Substitutions in a minibinder against an AsnC family regulator

The target was an AsnC family transcriptional regulator from Pseudomonadota.

Target sequence: MQLKDLDKRDRQILNFLQEDGRLTNAELAEKVSLSPSACLRRVKQLEESGLVSGYHMMLDAKACGLTGAAFVFVTLEGQGRDILARFERAVKEINEIQDCYLLAGEYDYLLRVVYQDAADLERIHHDILTNLPGVVRVNSTLTLRAVKHTTKINM

Starting binder sequence: HLAGMSREELFEKAGELFYLAEMAKSKDEQYAADDQFFEVSQLLEVKNFEKFLLYGFKLGDQFKNGEISEQQFKQKVVDYLAAQ

Computed backbone of the complex, before any changes:
Amino acid sequence: MQLKDLDKRDRQILNFLQEDGRLTNAELAEKVSLSPSACLRRVKQLEESGLVSGYHMMLDAKACGLTGAAFVFVTLEGQGRDILARFERAVKEINEIQDCYLLAGEYDYLLRVVYQDAADLERIHHDILTNLPGVVRVNSTLTLRAVKHTTKINM
Amino acid sequence: HLAGMSREELFEKAGELFYLAEMAKSKDEQYAADDQFFEVSQLLEVKNFEKFLLYGFKLGDQFKNGEISEQQFKQKVVDYLAAQ
Repeated sequence: MQLKDLDKRDRQILNFLQEDGRLTNAELAEKVSLSPSACLRRVKQLEESGLVSGYHMMLDAKACGLTGAAFVFVTLEGQGRDILARFERAVKEINEIQDCYLLAGEYDYLLRVVYQDAADLERIHHDILTNLPGVVRVNSTLTLRAVKHTTKINM
Repeated sequence: HLAGMSREELFEKAGELFYLAEMAKSKDEQYAADDQFFEVSQLLEVKNFEKFLLYGFKLGDQFKNGEISEQQFKQKVVDYLAAQ
């Protein structure tokens, strides 16, 4: 872990590139007040450090026809390692499930599911969620609108 | 006194500075080497400066892997510049 070794310029680079990953090195160097040589070397070092997990294009879900999201609380029939593993393996193959978290407390998992419309949500519920391995109960909460969704980690 | 150097002296200086920046033990030393390396590159009017840097980083990896010597590293930087 080299987080403590980040200086001000390293943090600025990370913040700018999280906002616009397509910045040229010349543009980035100007923004962080480094020579092009120093800037490119810093970016290479940050990428090799393991802090940068990747670069990704972000799509707007609504523009893609995915107008809704639901949070789904799942109860499994047991807590055995085999049951958890089968459930998690199945979840990883399902594109409609965008997030899956193992929970502490009353429920076993929290899913975030995206869908096109009410009919699509009904399909996902009946054909996917209730057929997941070990599922005893599914408790869905619909969202009305997304207020904030970000991947940015402020550095 | 970079402005007083011949073109061949600037080639050699670029090789030395890039090597120093690759091997710098502190960020301050690395900054200084990188800044001076950029200045040398501007005086030499290097075309496609980022391509040059990426080549230099590749040489650094080869050096760290034992594939080339320090002198071979510096000479390859000089050779790249001379082929411009």

All structures, and the effect of every substitution on binding, were computed predictions and were not measured.

Mutant 1. The starting binder, the first template, received Tyr31Phe in helix 2 and Phe57Trp in helix 3. Tyr31 had hydrogen-bonded to target Asp7 and touched Leu34 and Arg42, while Phe57 had rested against target Leu40, Arg41 and Lys44. The predicted effect was strongly unfavorable for binding, and the pair was dropped. No reliable complex emerged, and the loss of a hydroxyl could not be separated from the introduction of a larger ring.

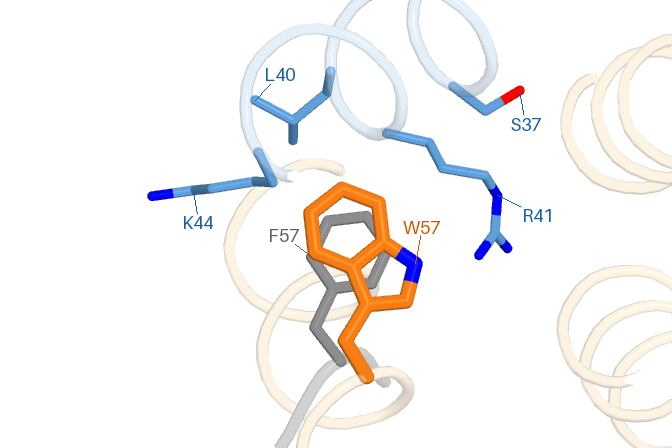
Phe57Trp is shown with the old side chain in gray, the new one in orange, and target Ser37, Leu40, Arg41 and Lys44 in blue. These views use one predicted model apiece and draw its polar contacts as dashes; the description keeps to bonds found in a majority of the models.

Mutant 2. Phe57Lys alone replaced the binder ring that lay against target Leu40, Arg41 and Lys44. With this lysine present, the binder's hold was predicted to loosen greatly, so Phe57 stayed. The mutant could not be placed on the target with confidence. Lysine probably sacrificed nonpolar packing while bringing a positive charge toward two basic side chains.

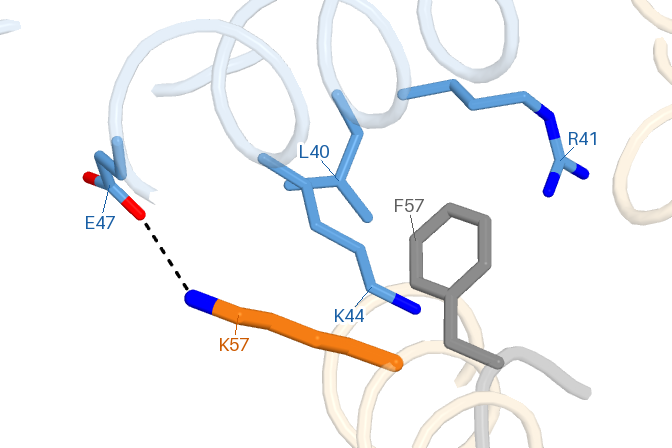
Phe57Lys is shown with target Leu40, Arg41, Lys44 and Glu47.

Mutant 3. Asp61Lys reversed the charge of a helix 3 residue that had only grazed target Lys44. This substitution was expected to raise affinity, and the mutant became the template. Binder Lys61 formed a salt bridge with target Glu48, suggesting that a positive charge suited this acidic spot better than a negative one.

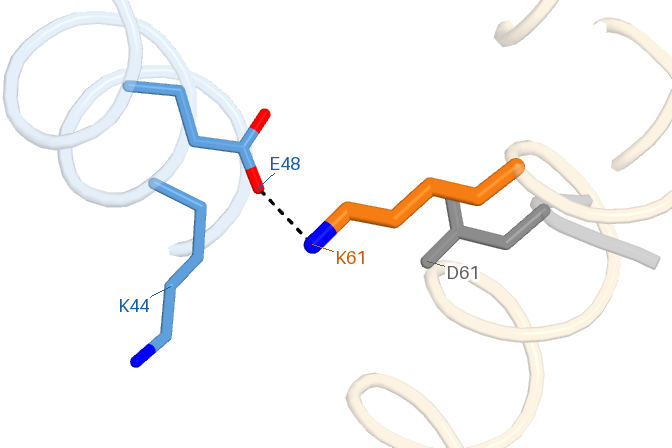
Asp61Lys is shown with target Lys44 and Glu48.

Mutant 4. Leu53Tyr enlarged a helix 3 side chain that had fitted against target Ser37 and Leu40. The computed effect was unfavorable for binding, and leucine was retained. Tyrosine kept both contacts and hydrogen-bonded to Ser37, and binder Phe49 now reached target Leu40. However, binder Tyr31 lost its bond to target Asp7, and binder Leu54 parted from target Lys44. The bulkier ring may have shifted the fit elsewhere.

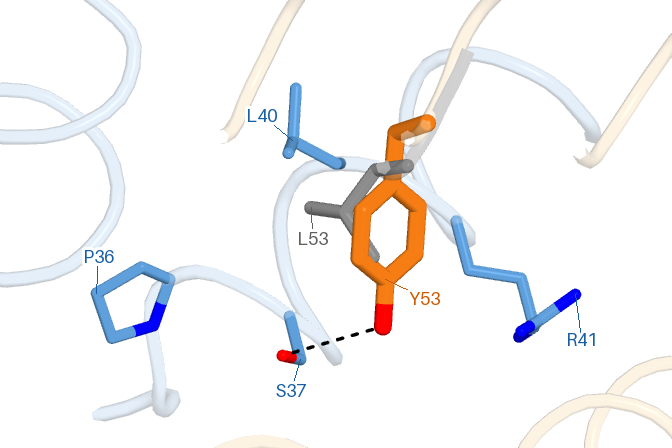
Leu53Tyr is shown with target Pro36, Ser37, Leu40 and Arg41.

Mutant 5. Lys27His and Asp34Ala were combined in helix 2. Lys27 had formed salt bridges with target Asp7 and Asp10 and a hydrogen bond to the Asp5 backbone. Asp34 had touched target Ser37 and Ala38 and paired with Arg41. With both substitutions present, the modelled hold loosened sharply, and neither was kept. No dependable binding geometry was found. Removing two complementary charges was a plausible cause, although the share of each was unknown.

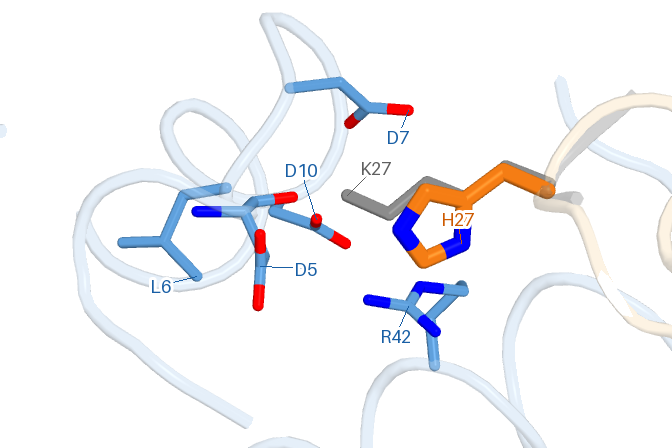
Lys27His, laid onto the template's pose, is shown with target Asp5, Asp7, Asp10 and Arg42.

Mutant 6. Leu53Gly and Phe57Gln altered successive turns of helix 3. Leu53 had covered target Ser37 and Leu40, and Phe57 had covered target Leu40, Arg41 and Lys44. The pair was expected to lower affinity greatly and was discarded. The binder's placement became uncertain, probably because glycine and a polar amide together offered little nonpolar surface to target Leu40. Glycine may also have destabilized the helix.

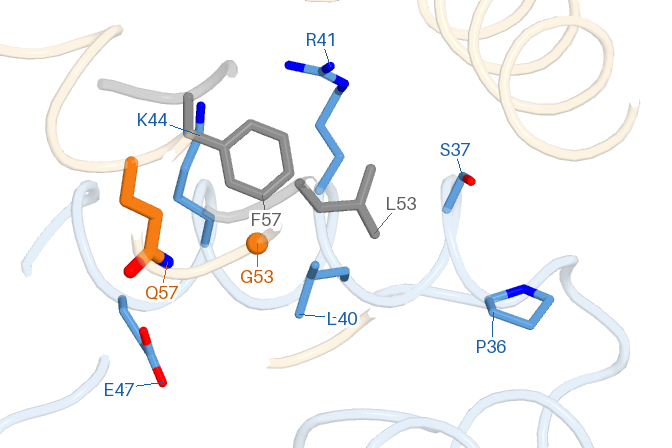
Leu53Gly and Phe57Gln are shown with target Ser37, Leu40, Arg41 and Lys44.

Mutant 7. Tyr31Gln and Phe38Tyr were made in helix 2. Tyr31 had bonded to target Asp7 and lain against Leu34, Ala38 and Arg42, while Phe38 had touched target Ser35 and Pro36. The predicted effect was strongly favorable for binding, and both entered the template. Binder Gln31 hydrogen-bonded to target Arg42, Tyr38 preserved the old ring's contacts, and binder Gln30 regained a starting hydrogen bond to target Gln45. A smaller polar partner for Arg42 may have helped, but neither substitution was tested alone at this stage.

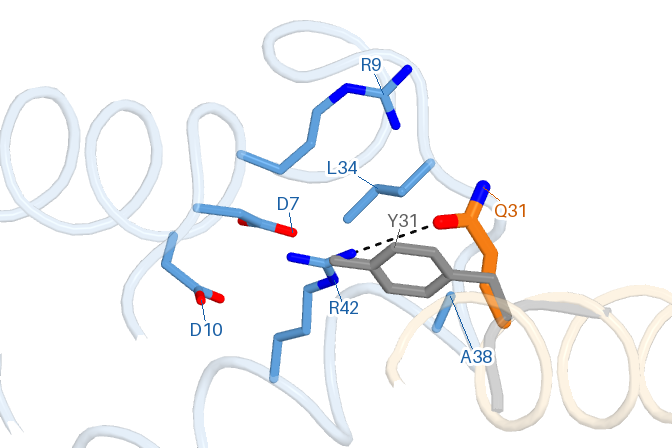
Tyr31Gln is shown with target Asp7, Leu34, Ala38 and Arg42.

Mutant 8. Tyr38Arg in helix 2 was paired with Lys61Tyr in helix 3. Tyr38 had rested on target Ser35 and Pro36, whereas Lys61 no longer had a persistent partner in this template. With this pair present, the binder's hold was predicted to loosen markedly, so the template stood. Arg38 touched only target Ser35, and Tyr61 made no lasting contact. Binder Asp35 lost its hydrogen bond to target Ser35, and binder Glu50 left target Leu40. Losing the ring over Pro36 was one likely cause, though position 61 could have contributed.

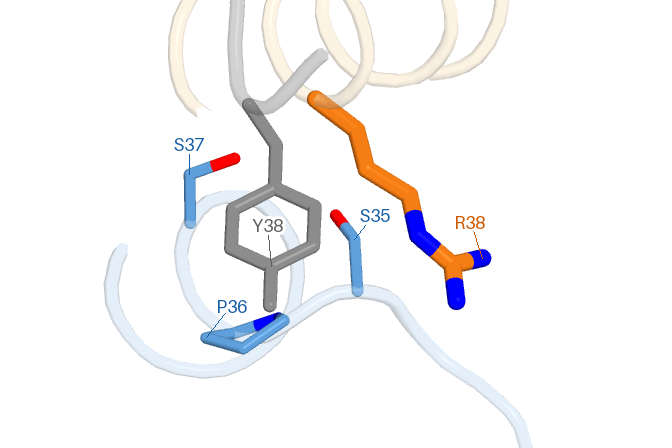
Tyr38Arg is shown with target Ser35, Pro36 and Ser37.

Mutant 9. Leu54Trp enlarged a helix 3 residue that had only brushed target Leu40 and Lys44. The substitution was expected to leave affinity about the same and was not adopted. Tryptophan packed against both target residues, but the extra contact apparently counted for little.

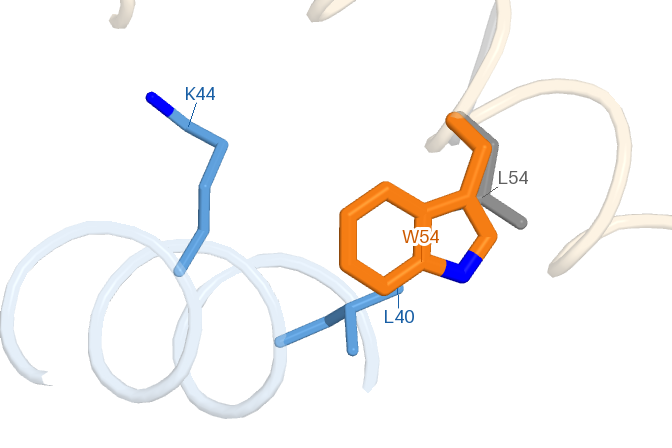
Leu54Trp is shown with target Leu40 and Lys44.

Mutant 10. Lys27Ser and Gln30Glu changed helix 2. Lys27 had bonded to the target's Asp5 backbone and paired with Asp10, despite the nearby positive charge of Arg42. Gln30 had touched target Arg41 and hydrogen-bonded to Gln45. The computed effect was unfavorable for binding, and both were dropped. Glu30 kept the glutamine's contacts, but Ser27 found no stable partner, and binder Gln31 lost its bond to target Arg42. This pattern pointed to the missing lysine without isolating it.

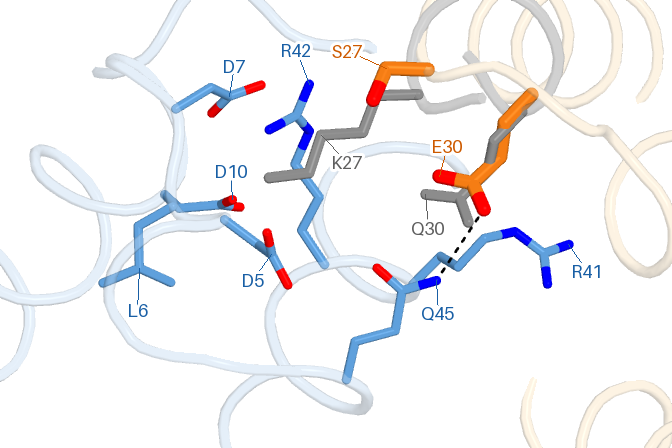
Lys27Ser and Gln30Glu are shown with target Asp5, Asp10, Arg41, Arg42 and Gln45.

Mutant 11. Gln31Asp and Phe37Ile were introduced in helix 2, where Gln31 had hydrogen-bonded to target Arg42 and Phe37 had scarcely reached target Ser37. With both present, the binder's hold was predicted to tighten, and this mutant became the template. Asp31 formed a salt bridge with target Arg42 and touched Ala38, while Ile37 only skimmed target Ser37 and Arg41. Binder Lys27 and Leu54 gained packing against target Arg42 and Leu40, respectively, and binder Asp34 gained a backbone hydrogen bond with target Ser37. The new charge pair was a plausible explanation, although isoleucine might also have eased the fit.

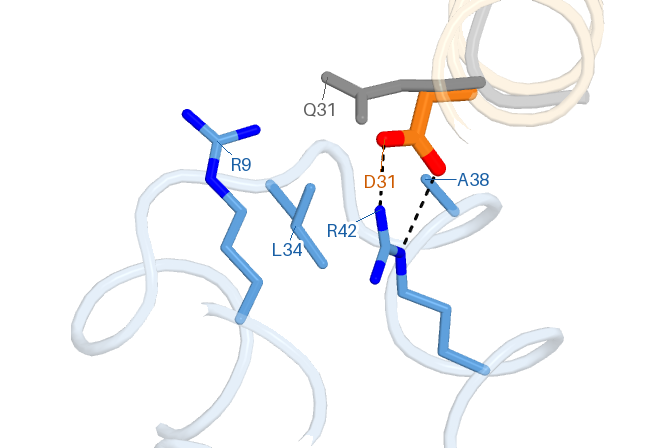
Gln31Asp is shown with target Arg9, Leu34, Ala38 and Arg42.

Mutant 12. Phe49Ile removed a helix 3 ring that had lain against target Pro36 and Ser37. It was expected to leave affinity essentially intact, and the template kept Phe49. Isoleucine made no consistent contact, and the backbone bond between binder Asp34 and target Ser37 disappeared. These interactions therefore seemed dispensable.

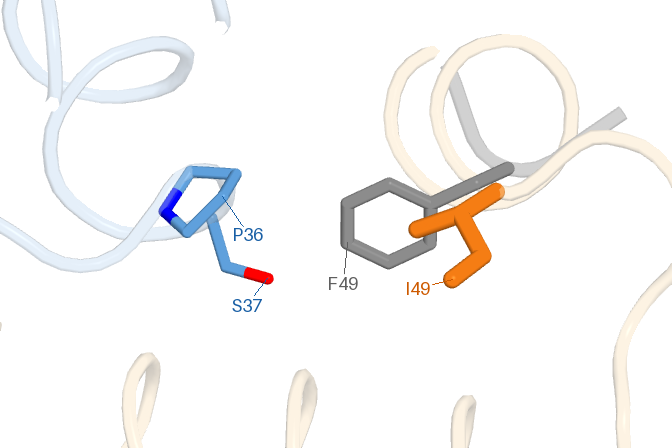
Phe49Ile is shown with target Pro36 and Ser37.

Mutant 13. Leu54Tyr replaced a helix 3 leucine that by now packed against target Leu40 and Lys44. The predicted effect was roughly neutral for binding, and leucine stayed. Tyrosine touched only Leu40. Together with mutant 9, this suggested that position 54 tolerated large rings without profiting from them.

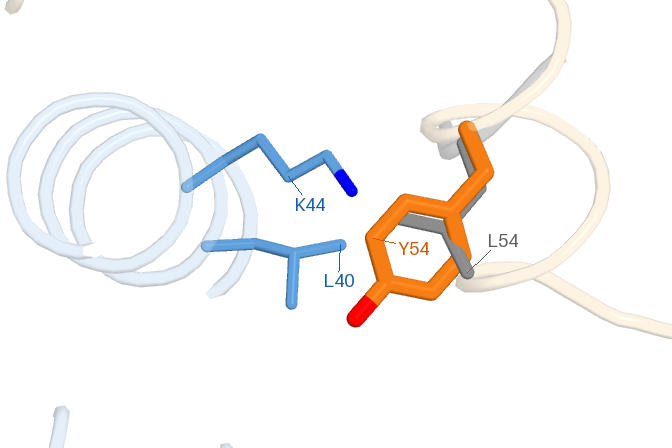
Leu54Tyr is shown with target Leu40 and Lys44.

Mutant 14. Glu22Asp in helix 1 accompanied Phe57Tyr in helix 3. Glu22 had paired with target Arg41, and Phe57 had covered target Leu40, Arg41 and Lys44. With both present, the modelled hold stayed about the same, and neither was carried forward. Asp22 preserved the salt bridge. Tyr57 left target Leu40, kept Arg41 and Lys44, reached Gln45 and hydrogen-bonded to Glu48, which binder Lys61 now also touched. The new contacts may have offset the lost one.

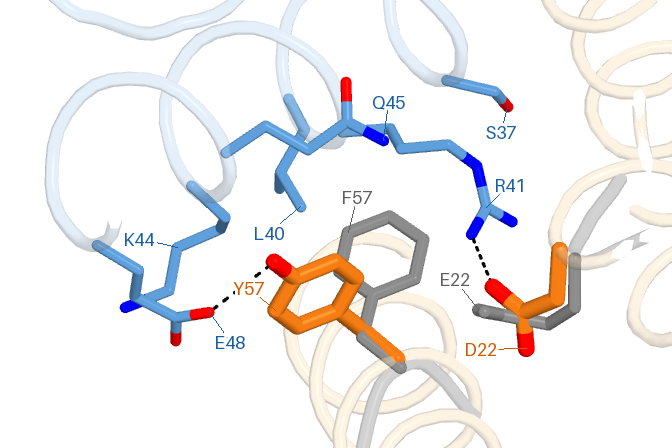
Glu22Asp and Phe57Tyr are shown with target Leu40, Arg41, Lys44, Gln45 and Glu48.

Mutant 15. Asp34His and Ile37Gly were combined in helix 2. Asp34 had sat against target Ser37, Ala38 and Arg41, with a backbone hydrogen bond to the serine and a salt bridge to the arginine. Ile37 had lightly touched target Ser37 and Arg41. The pair was expected to lower affinity and was set aside. His34 retained the packing and hydrogen-bonded to target Ser37 but formed no salt bridge, and Gly37 had no regular contact. The lost charge, a more flexible helix, or both could have been responsible.

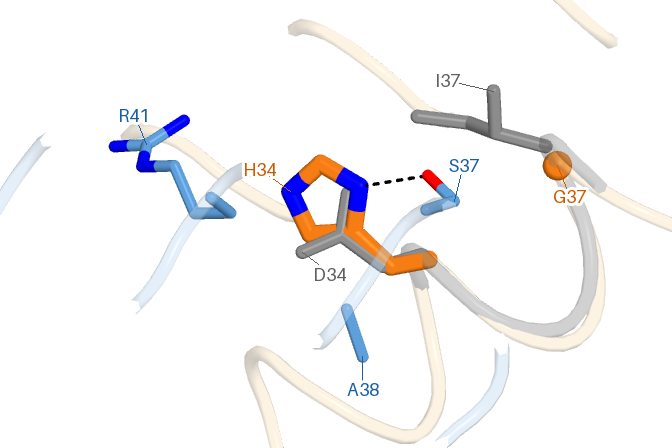
Asp34His and Ile37Gly are shown with target Ser37, Ala38 and Arg41.

Mutant 16. Met23Lys changed a helix 1 residue that had no sustained contact with the target. The computed effect was about neutral for binding, and methionine remained. Lysine likewise found no partner, which probably explained why its charge mattered little.

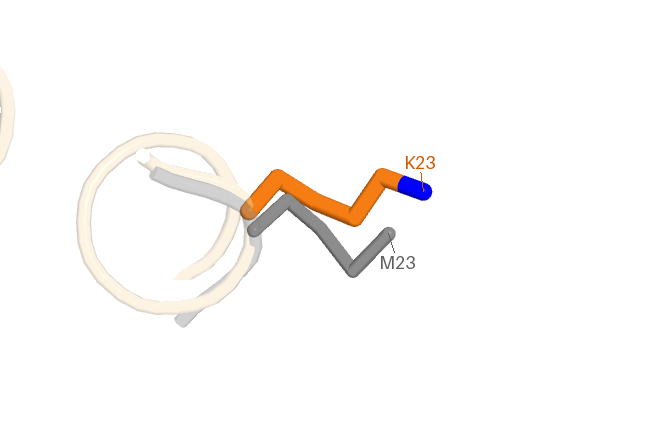
Met23Lys is shown with no target residue near enough to be drawn.

Mutant 17. Tyr38Phe removed the hydroxyl from the helix 2 ring lying on target Ser35 and Pro36. With phenylalanine restored, the binder's hold was predicted to change little, and the template kept Tyr38. Both rings made the same contacts. The hydroxyl thus appeared unimportant, suggesting that the gain in mutant 7 had come mainly from position 31.

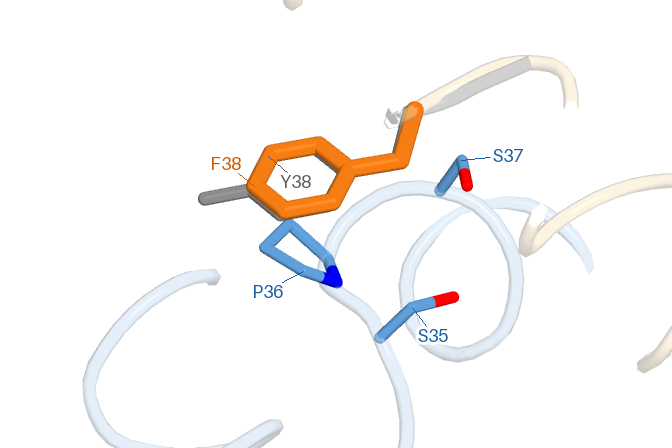
Tyr38Phe is shown with target Ser35, Pro36 and Ser37.

The best design overall was mutant 11, which differed from the start by Tyr31Asp, Phe37Ile, Phe38Tyr and Asp61Lys. Its interface was modelled with confidence, and its predicted binding was far better than that of the starting binder.

Final binder sequence: HLAGMSREELFEKAGELFYLAEMAKSKDEQDAADDQIYEVSQLLEVKNFEKFLLYGFKLGKQFKNGEISEQQFKQKVVDYLAAQ

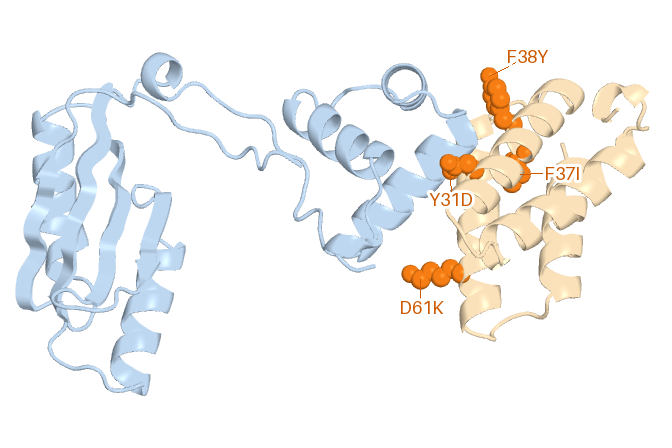
The final complex is shown with the target in pale blue, the binder in pale orange, and the side chains that differ from the start as orange spheres.

Against this target, the predictions favored complementary charges along binder helix 2: Lys27 facing target Asp10, Asp31 facing target Arg42, and Asp34 facing target Arg41, although each was tested only in double substitutions. An acid at binder position 22 also paired with target Arg41, while binder Gln30 and Asp35 supplied hydrogen bonds to target Gln45 and Ser35. Lysine was preferred to aspartate at binder position 61, though its salt bridge did not persist.

For packing, the predictions favored phenylalanine or tyrosine at binder position 38 over target Pro36, leucine at 53 against target Leu40, and phenylalanine or tyrosine at 57 alongside target Arg41 and Lys44. Binder positions 23, 49 and 54 tolerated the substitutions tried. The predictions argued against lysine at 57, tyrosine at 53, and combinations that removed the charges at 27 or 34 or the rings at 38 or 57.